# Fitting a nanobody to a TrkA-N domain

The site on this TrkA-N domain protein from Eubacteriales poses a mixed chemical problem. Its helices display hydrophobic side chains among amides and acids, and its loops add hydroxyls and charges. A binder must cover the greasy parts without leaving polar groups buried and unpaired.

Target sequence: MKIIIVGCGRVGSKMAIELFNAGNDVCLIDRNPLAFDKLLSNFGGRIIVGSGTDEDVLIGAGIKEADALISVAKGDNTNIMVGQIAKFLYKLPKVVVRIVDPKSKKFYEEEIGLTCYCPTEVSCSSYIGLLEV

Starting nanobody: QVQLQESGGGLVQAGGSLRLSCKASGISVSLLFTTWYRQAPGKERELVALITSRGSAYTVDSVKGRFTISRDNVQNTVYLEMNNLKPEDTAVYYCNALSEYEPGPYWGQGTQVTVSS

Predicted structure:
């Protein structure tokens, strides 16, 4: 698959390496050029310095031919903008965005139709489950 | 501080036209990802149209060809031009804005559009 990842934090860099090693065509985007310094020699995919909300950056990453986009940038607003661009303007078949705020996740998932992952909800359920109460 | 004010709503007969305005203050609309939503009585809020900071526009299928979103950087305003209005377009219309440079999201208070048969 051709996959675009926005955000080269801990989750974004790990996903990029794993998806590339699984045989995918992976492009990783981050605004901060220093974010790529910690990838080491483990990542053989493409990297682009720029904002995922910049359509020229997304076109350079191959969004017109992409099968999927995953947005895990630091801020929810960035992920929401990137997700809507990918889903509505470029009509990618698979778009997943991180939204940390559960109220925002509910709105964008239920009323707007974005596929959202909320680590706050997942972490909360997981911690409570570990207490076995 | 970023603020949004909607205007341009009202009562109109079916087949008529309205132009909604979303005037921004505290930031240039050229830096905003701006979305129009609407909420009909008893229904959930739904997407109508959006315009990116670059100016790329999208409208949902149900209003395609009838509604146009646009932006005027001089007036610092995003518009929703609504033509050939139908009774099912009756709703409160909300302007929403996002930016990488501001905390947001920001919402206007809404403007009522009522389309009579």
């Amino acid at each position: 698959m051709k996959i675009i990842i926005v955000g080269c934090g801990r989750v974004g860099s790990k996903m990029a390496i794993e998806l590339f090693n699984a045989g995918n065509d992976v492009c990783l985007i981050d605004r901060n050029p220093l974010a790529f310094d910690k990838l080491l020699s483990n990542f053989g995919g493409r990297i682009i310095v720029g904002s995922g909300t910049d359509e020229d950056v997304l076109i350079g990453a191959g969004i017109k031919e992409a099968d999927a986009l995953i947005s895990v940038a630091k801020g929810d607003n960035t992920n929401i903008m990137v997700g809507q661009i990918a889903k509505f303007l470029y009509k990618l078949p698979k778009v997943v965005v991180r939204i940390v705020d559960p109220k925002s996740k509910k709105f964008y998932e239920e009323e707007i139709g974005l596929t959202c992952y909320c680590p706050t909800e997942v972490s909360c359920s997981s911690y409570i489950g570990l207490l076995e109460v | 501080q970023v603020q949004l004010q909607e205007s341009g709503g009202g009562l109109v007969q079916a087949g008529g036209s309205l132009r909604l305005s979303c005037k921004a203050s505290g930031i240039s609309v050229s830096l905003l990802f701006t979305t129009w939503y609407r909420q009909a009585p008893g229904k959930e809020r739904e997407l109508v149209a959006l315009i990116t900071s670059r100016g790329s526009a999208y409208t949902v299928d149900s209003v395609k060809g009838r509604f146009t979103i646009s932006r005027d950087n001089v007036q610092n305003t995003v518009y929703l031009e609504m033509n050939n209005l139908k009774p099912e377009d009756t709703a409160v219309y909300y302007c929403n804005a996002l930016s990488e440079y501001e905390p947001g999201p920001y919402w206007g208070q809404g403007t009522q559009v009522t389309v009579s048969s």

Numbering runs sequentially along each chain, without an antibody scheme. All structures and outcomes here are computed, so real binding may differ.

At the start, the binder's Phe33 lies against target Met81, Gln84 and Ile85. Its CDR2 loop meets target Glu55, Asp56 and Phe88, while CDR3 reaches Arg31 and the Asn77 region. Each trial mutates the current lead, the best design so far, and is compared with it.

## Trial 1: S99K + E100P

What follows from putting lysine and proline side by side in CDR3?

The modelled interaction gets much weaker. Binder Glu100 forms a salt bridge with target Arg31 and hydrogen bonds to Ser51 and Thr53, whereas proline only rests against Met81. The backbone of binder Lys99 bonds to target Asn77, but this probably cannot offset the lost polar network. The starting design remains the current lead.

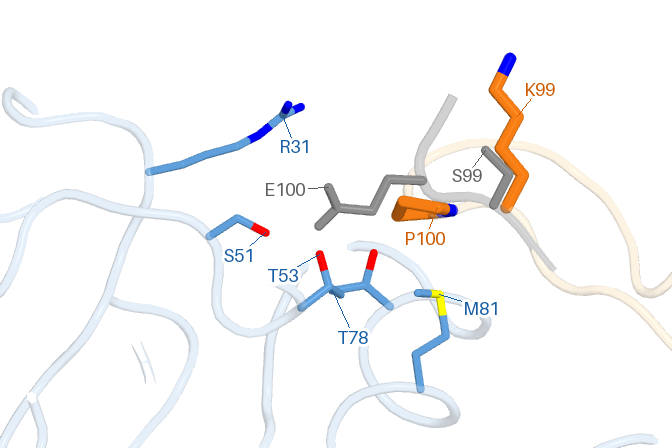
E100P and S99K near target Arg31, Ser51, Thr53 and Met81, with old side chains gray, new ones orange and target residues blue. These views use one predicted model apiece and draw its polar contacts as dashes; only those that persist from model to model count as bonds in the text.

## Trial 2: N96Q

Does lengthening a CDR3 amide by one carbon matter?

The mutation is predicted to be beneficial and is carried forward. Binder Asn96 only grazes target Tyr108, while glutamine forms a hydrogen bond with it. The extra reach is the likely reason.

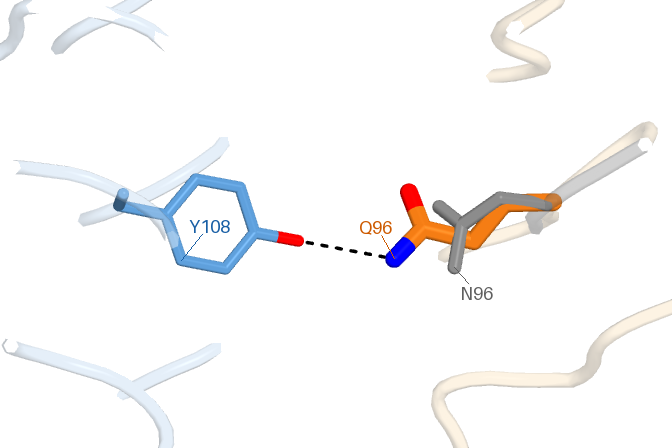
N96Q beside target Tyr108.

## Trial 3: F33M + R54K + L98W

How does the binder fare with a substitution in each CDR?

It is expected to be a far weaker binder, and the mutations are dropped. Its Met33 and Lys54 keep their predecessors' partners. Trp98 adds target Asn77 and Tyr108 to leucine's contacts with Ile80 and Met81, but binder Pro103 loses its backbone bond to Asn77. The bulky ring may disturb CDR3, though no single mutation can be blamed.

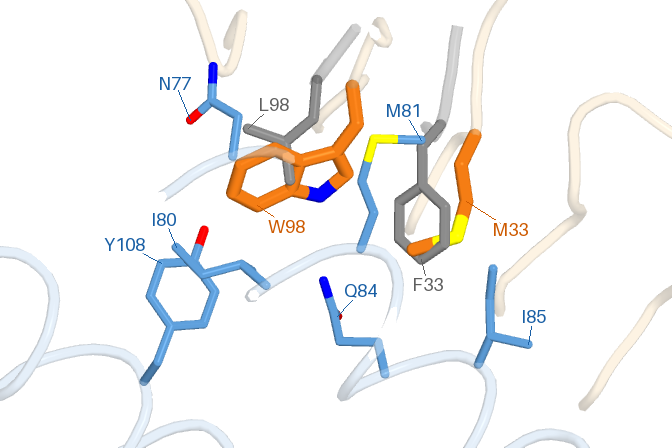
L98W and F33M with target Asn77, Ile80, Met81, Gln84, Ile85 and Tyr108.

## Trial 4: L50F + Y58P + L98G

What if CDR2 gains a phenylalanine and a proline while CDR3 gains a glycine?

The combination is predicted to be highly damaging and is discarded. Binder Gly98 has no side chain to cover target Ile80 and Met81, and Pro58 meets Leu89 where tyrosine met Phe88. Binder Phe50 finds target Ile85 and Leu89, but the whole nanobody shifts, obscuring the individual effects.

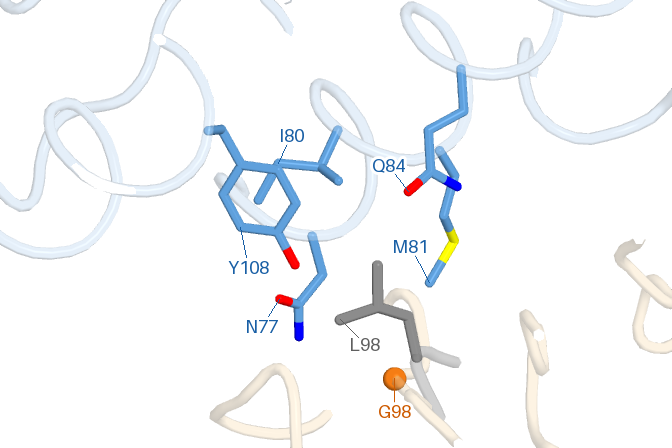
L98G with target Asn77, Ile80 and Met81.

## Trial 5: L98V + G104K

Can CDR3 take a shorter hydrophobic residue and an added lysine?

This design is far inferior by the score and is set aside. Binder Val98 contacts target Asn77 and Met81 but misses Ile80, perhaps for lack of length. Binder Lys104, like the glycine, hardly engages the target. Backbone bonding to target Asn77 moves from binder Pro103 to Ser99 and Glu102, suggesting a rearranged loop.

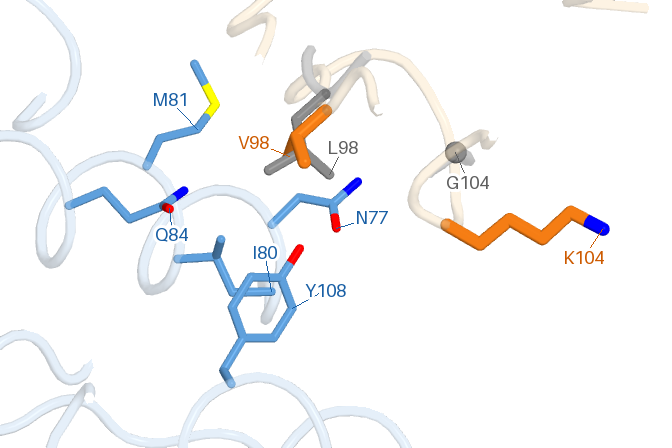
L98V and G104K with target Asn77, Ile80 and Met81.

## Trial 6: R54N + Y101D + E102Y

What happens when charges are redistributed across CDR2 and CDR3?

The modelled interaction gets stronger, and all three mutations join the current lead. Binder position 54 trades a salt bridge with target Asp56 for a hydrogen bond to the Glu55 backbone. Binder Asp101 pairs with target Arg31, where tyrosine had no stable partner, while position 102 still only brushes Asn77. A second acid at Arg31 plausibly helps, but its contribution is not isolated.

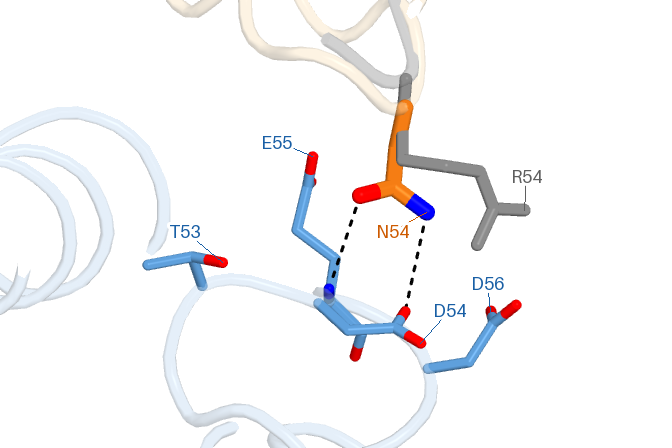
R54N with target Asp54, Glu55 and Asp56.

## Trial 7: L50F + L98R

How do an aromatic ring and an arginine perform in place of two leucines?

The pair is predicted to be advantageous, and both are kept. Binder Phe50 extends leucine's contact with target Gln84 to Phe88 and Leu89. Binder Arg98 still covers target Ile80 and Met81 and adds hydrogen bonds to Asn77 and Tyr108, so its greasy stem and polar tip seem to suit this mixed surface. Binder Tyr37 replaces Gln96 in bonding to Tyr108. The setback in trial 4 may therefore stem from the mutations accompanying L50F.

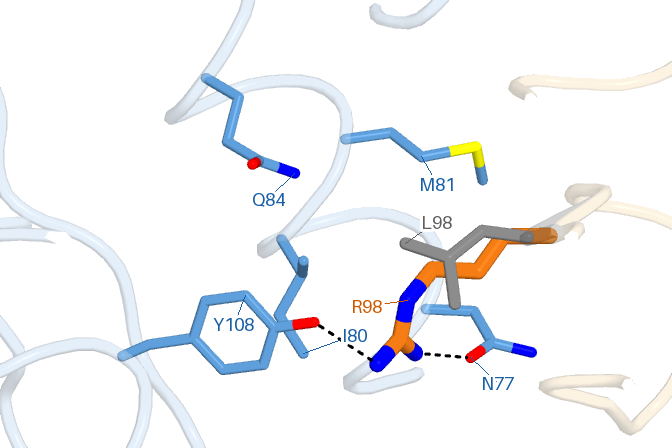
L98R with target Asn77, Ile80, Met81 and Tyr108.

## Trial 8: F50S + Y58L + S99R

What comes of replacing two CDR2 rings and adding a CDR3 arginine?

The set is predicted to be severely deleterious and is rejected. No reliable binding arrangement emerges, so new contacts cannot be read. Binder Phe50 and Tyr58 both cover target Phe88 in the current lead, and removing them may matter more than changing the lightly engaged Ser99.

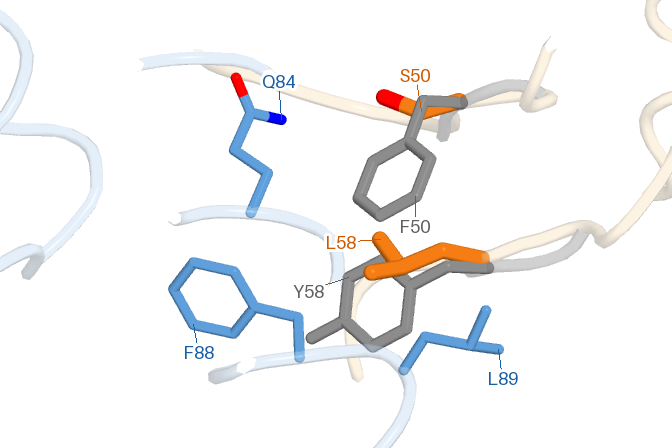
Y58L and F50S with target Gln84, Phe88 and Leu89.

## Trial 9: S56N + R98M + P105N

How does methionine at 98 fare alongside two new asparagines?

The design is expected to be a weaker binder, so the current lead stands. Binder Met98 covers target Ile80 and Met81 but lacks arginine's hydrogen bonds to Asn77 and Tyr108, a likely cost. Binder Tyr37 also loses its bond to Tyr108. Binder Asn56 preserves serine's bond to target Glu55, and position 105 stays peripheral.

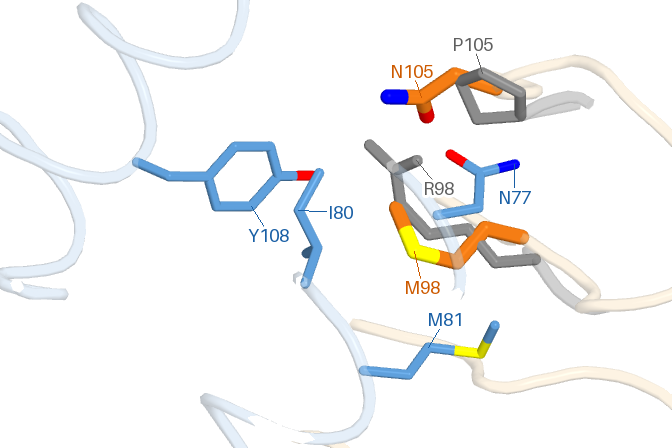
R98M and P105N with target Asn77, Ile80, Met81 and Tyr108.

## Trial 10: R98Y

What does a ring with a polar tip do at this CDR3 position?

Tyrosine is inferior by the score, and arginine stays. Binder Tyr98 contacts target Ile80 and Met81 and bonds to Tyr108, but makes no hydrogen bond to Asn77. Bonds from binder Tyr37 to target Tyr108 and from binder Asn54 to target Asp54 also disappear. This lone mutation isolates a preference for arginine, probably reflecting its fuller hydrogen bonding.

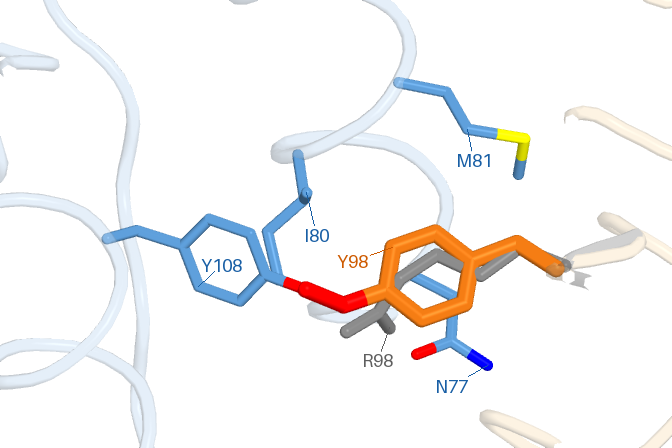
R98Y with target Asn77, Ile80, Met81 and Tyr108.

## Trial 11: Y58R + Y102H + G104V

What is the effect of an arginine in CDR2 with histidine and valine in CDR3?

The modelled interaction gets weaker, and none is retained. Binder Arg58 still lies against target Phe88, His102 keeps the backbone bond to Asn77, and Val104 remains marginal. These similar contacts do not explain the decline.

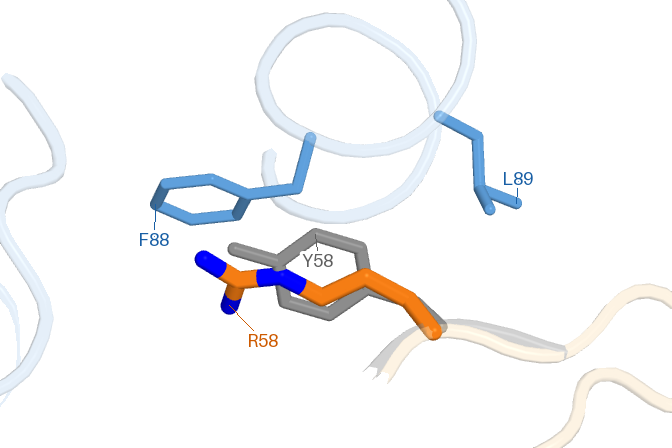
Y58R with target Phe88 and Leu89.

## Trial 12: F50L + Y58V

Can aliphatic side chains stand in for the CDR2 aromatics?

The swap is predicted to be strongly deleterious and is not adopted. Binder Leu50 lets go of target Phe88 and Leu89 and scarcely reaches Gln84. Binder Val58 touches both Phe88 and Leu89, and framework Leu47 returns to Phe88, but these smaller groups apparently cover the patch less well than the rings.

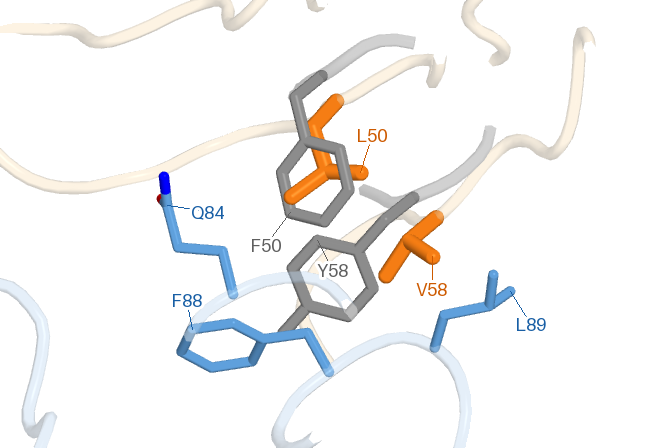
F50L and Y58V with target Gln84, Phe88 and Leu89.

## Trial 13: S56W + R98Q

How do tryptophan in CDR2 and a neutral amide in CDR3 affect the design?

It is expected to be a much weaker binder, leaving the current lead unchanged. Binder Trp56 maintains a hydrogen bond to target Glu55. Binder Gln98, however, retains only target Met81, losing Ile80 and the bonds to Asn77 and Tyr108. Polarity without arginine's reach seems insufficient, although tryptophan may share the blame.

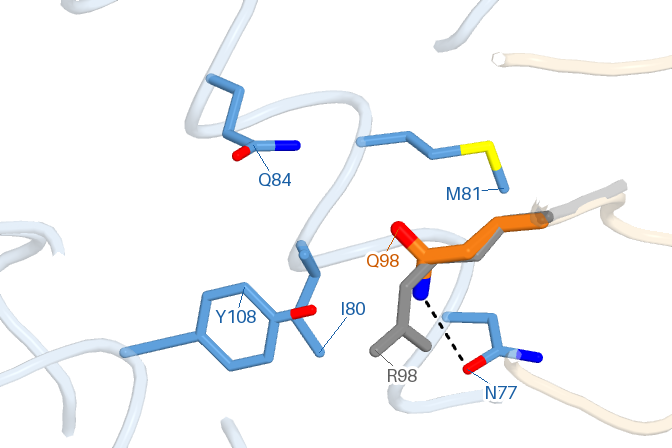
R98Q with target Asn77, Ile80, Met81 and Tyr108.

## Trial 14: R98F + E100W + D101W

What if three charged CDR3 residues become aromatic?

The modelled interaction gets far weaker, and the charged residues stay. Binder Phe98 covers target Ile80 and Met81 without arginine's hydrogen bonds. Binder Trp100 merely leans on target Arg31, and Trp101 finds no lasting partner. Both salt bridges vanish, along with Glu100's bonds to target Ser51 and Thr78, and hydrophobic bulk appears to be a poor substitute.

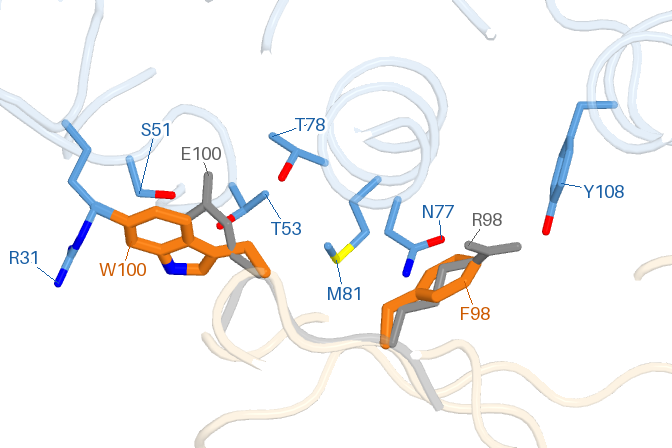
E100W and R98F with target Arg31, Ser51, Asn77, Thr78, Met81 and Tyr108.

## Trial 15: Y58W

Does a larger ring at this CDR2 position make a difference?

The mutation is predicted to be roughly neutral, and tyrosine is retained. Binder Trp58 rests against target Phe88 as tyrosine does, suggesting that either ring serves.

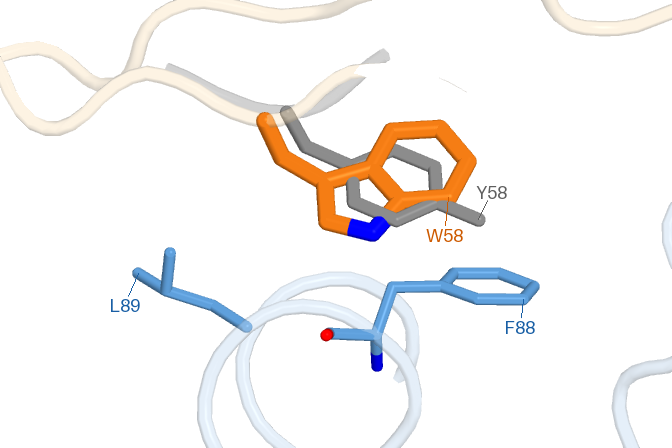
Y58W with target Phe88 and Leu89.

## The final design

The overall best comes from trial 7 and carries L50F + R54N + N96Q + L98R + Y101D + E102Y. It is expected to be a far stronger binder than the start, and its interface is predicted with confidence.

Final nanobody: QVQLQESGGGLVQAGGSLRLSCKASGISVSLLFTTWYRQAPGKERELVAFITSNGSAYTVDSVKGRFTISRDNVQNTVYLEMNNLKPEDTAVYYCQARSEDYPGPYWGQGTQVTVSS

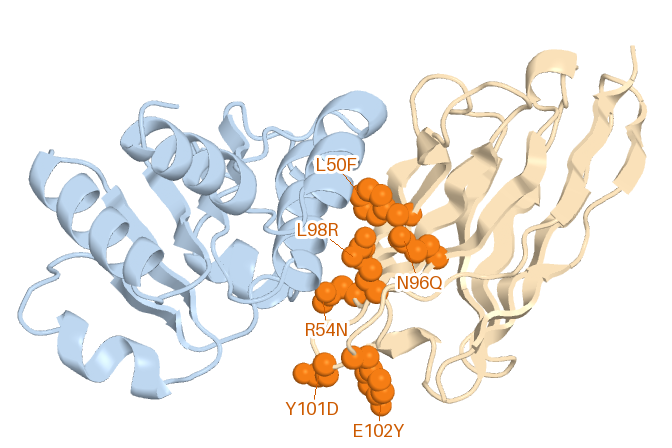
The final complex, with the target pale blue, the binder pale orange and side chains that differ from the start as orange spheres.

## What this target wants from a binder

The predictions favor arginine at binder position 98, lying across target Ile80 and Met81 and bonding to Asn77 and Tyr108. They also favor acids at binder 100 and 101 facing target Arg31, and aromatics around target Phe88: phenylalanine at binder 50, with tyrosine or tryptophan at 58. Much of this evidence comes from combined mutations.

In the best model, binder Phe33 covers target Met81, Gln84 and Ile85, and framework Tyr37 bonds to Tyr108. Small polar residues at binder 52, 54 and 56 engage target Glu55, while the CDR3 backbone bonds to Asn77.

The predictions argue against replacing the CDR3 acids with hydrophobic residues, exchanging both CDR2 rings for smaller groups, or giving position 98 a short or purely hydrophobic side chain.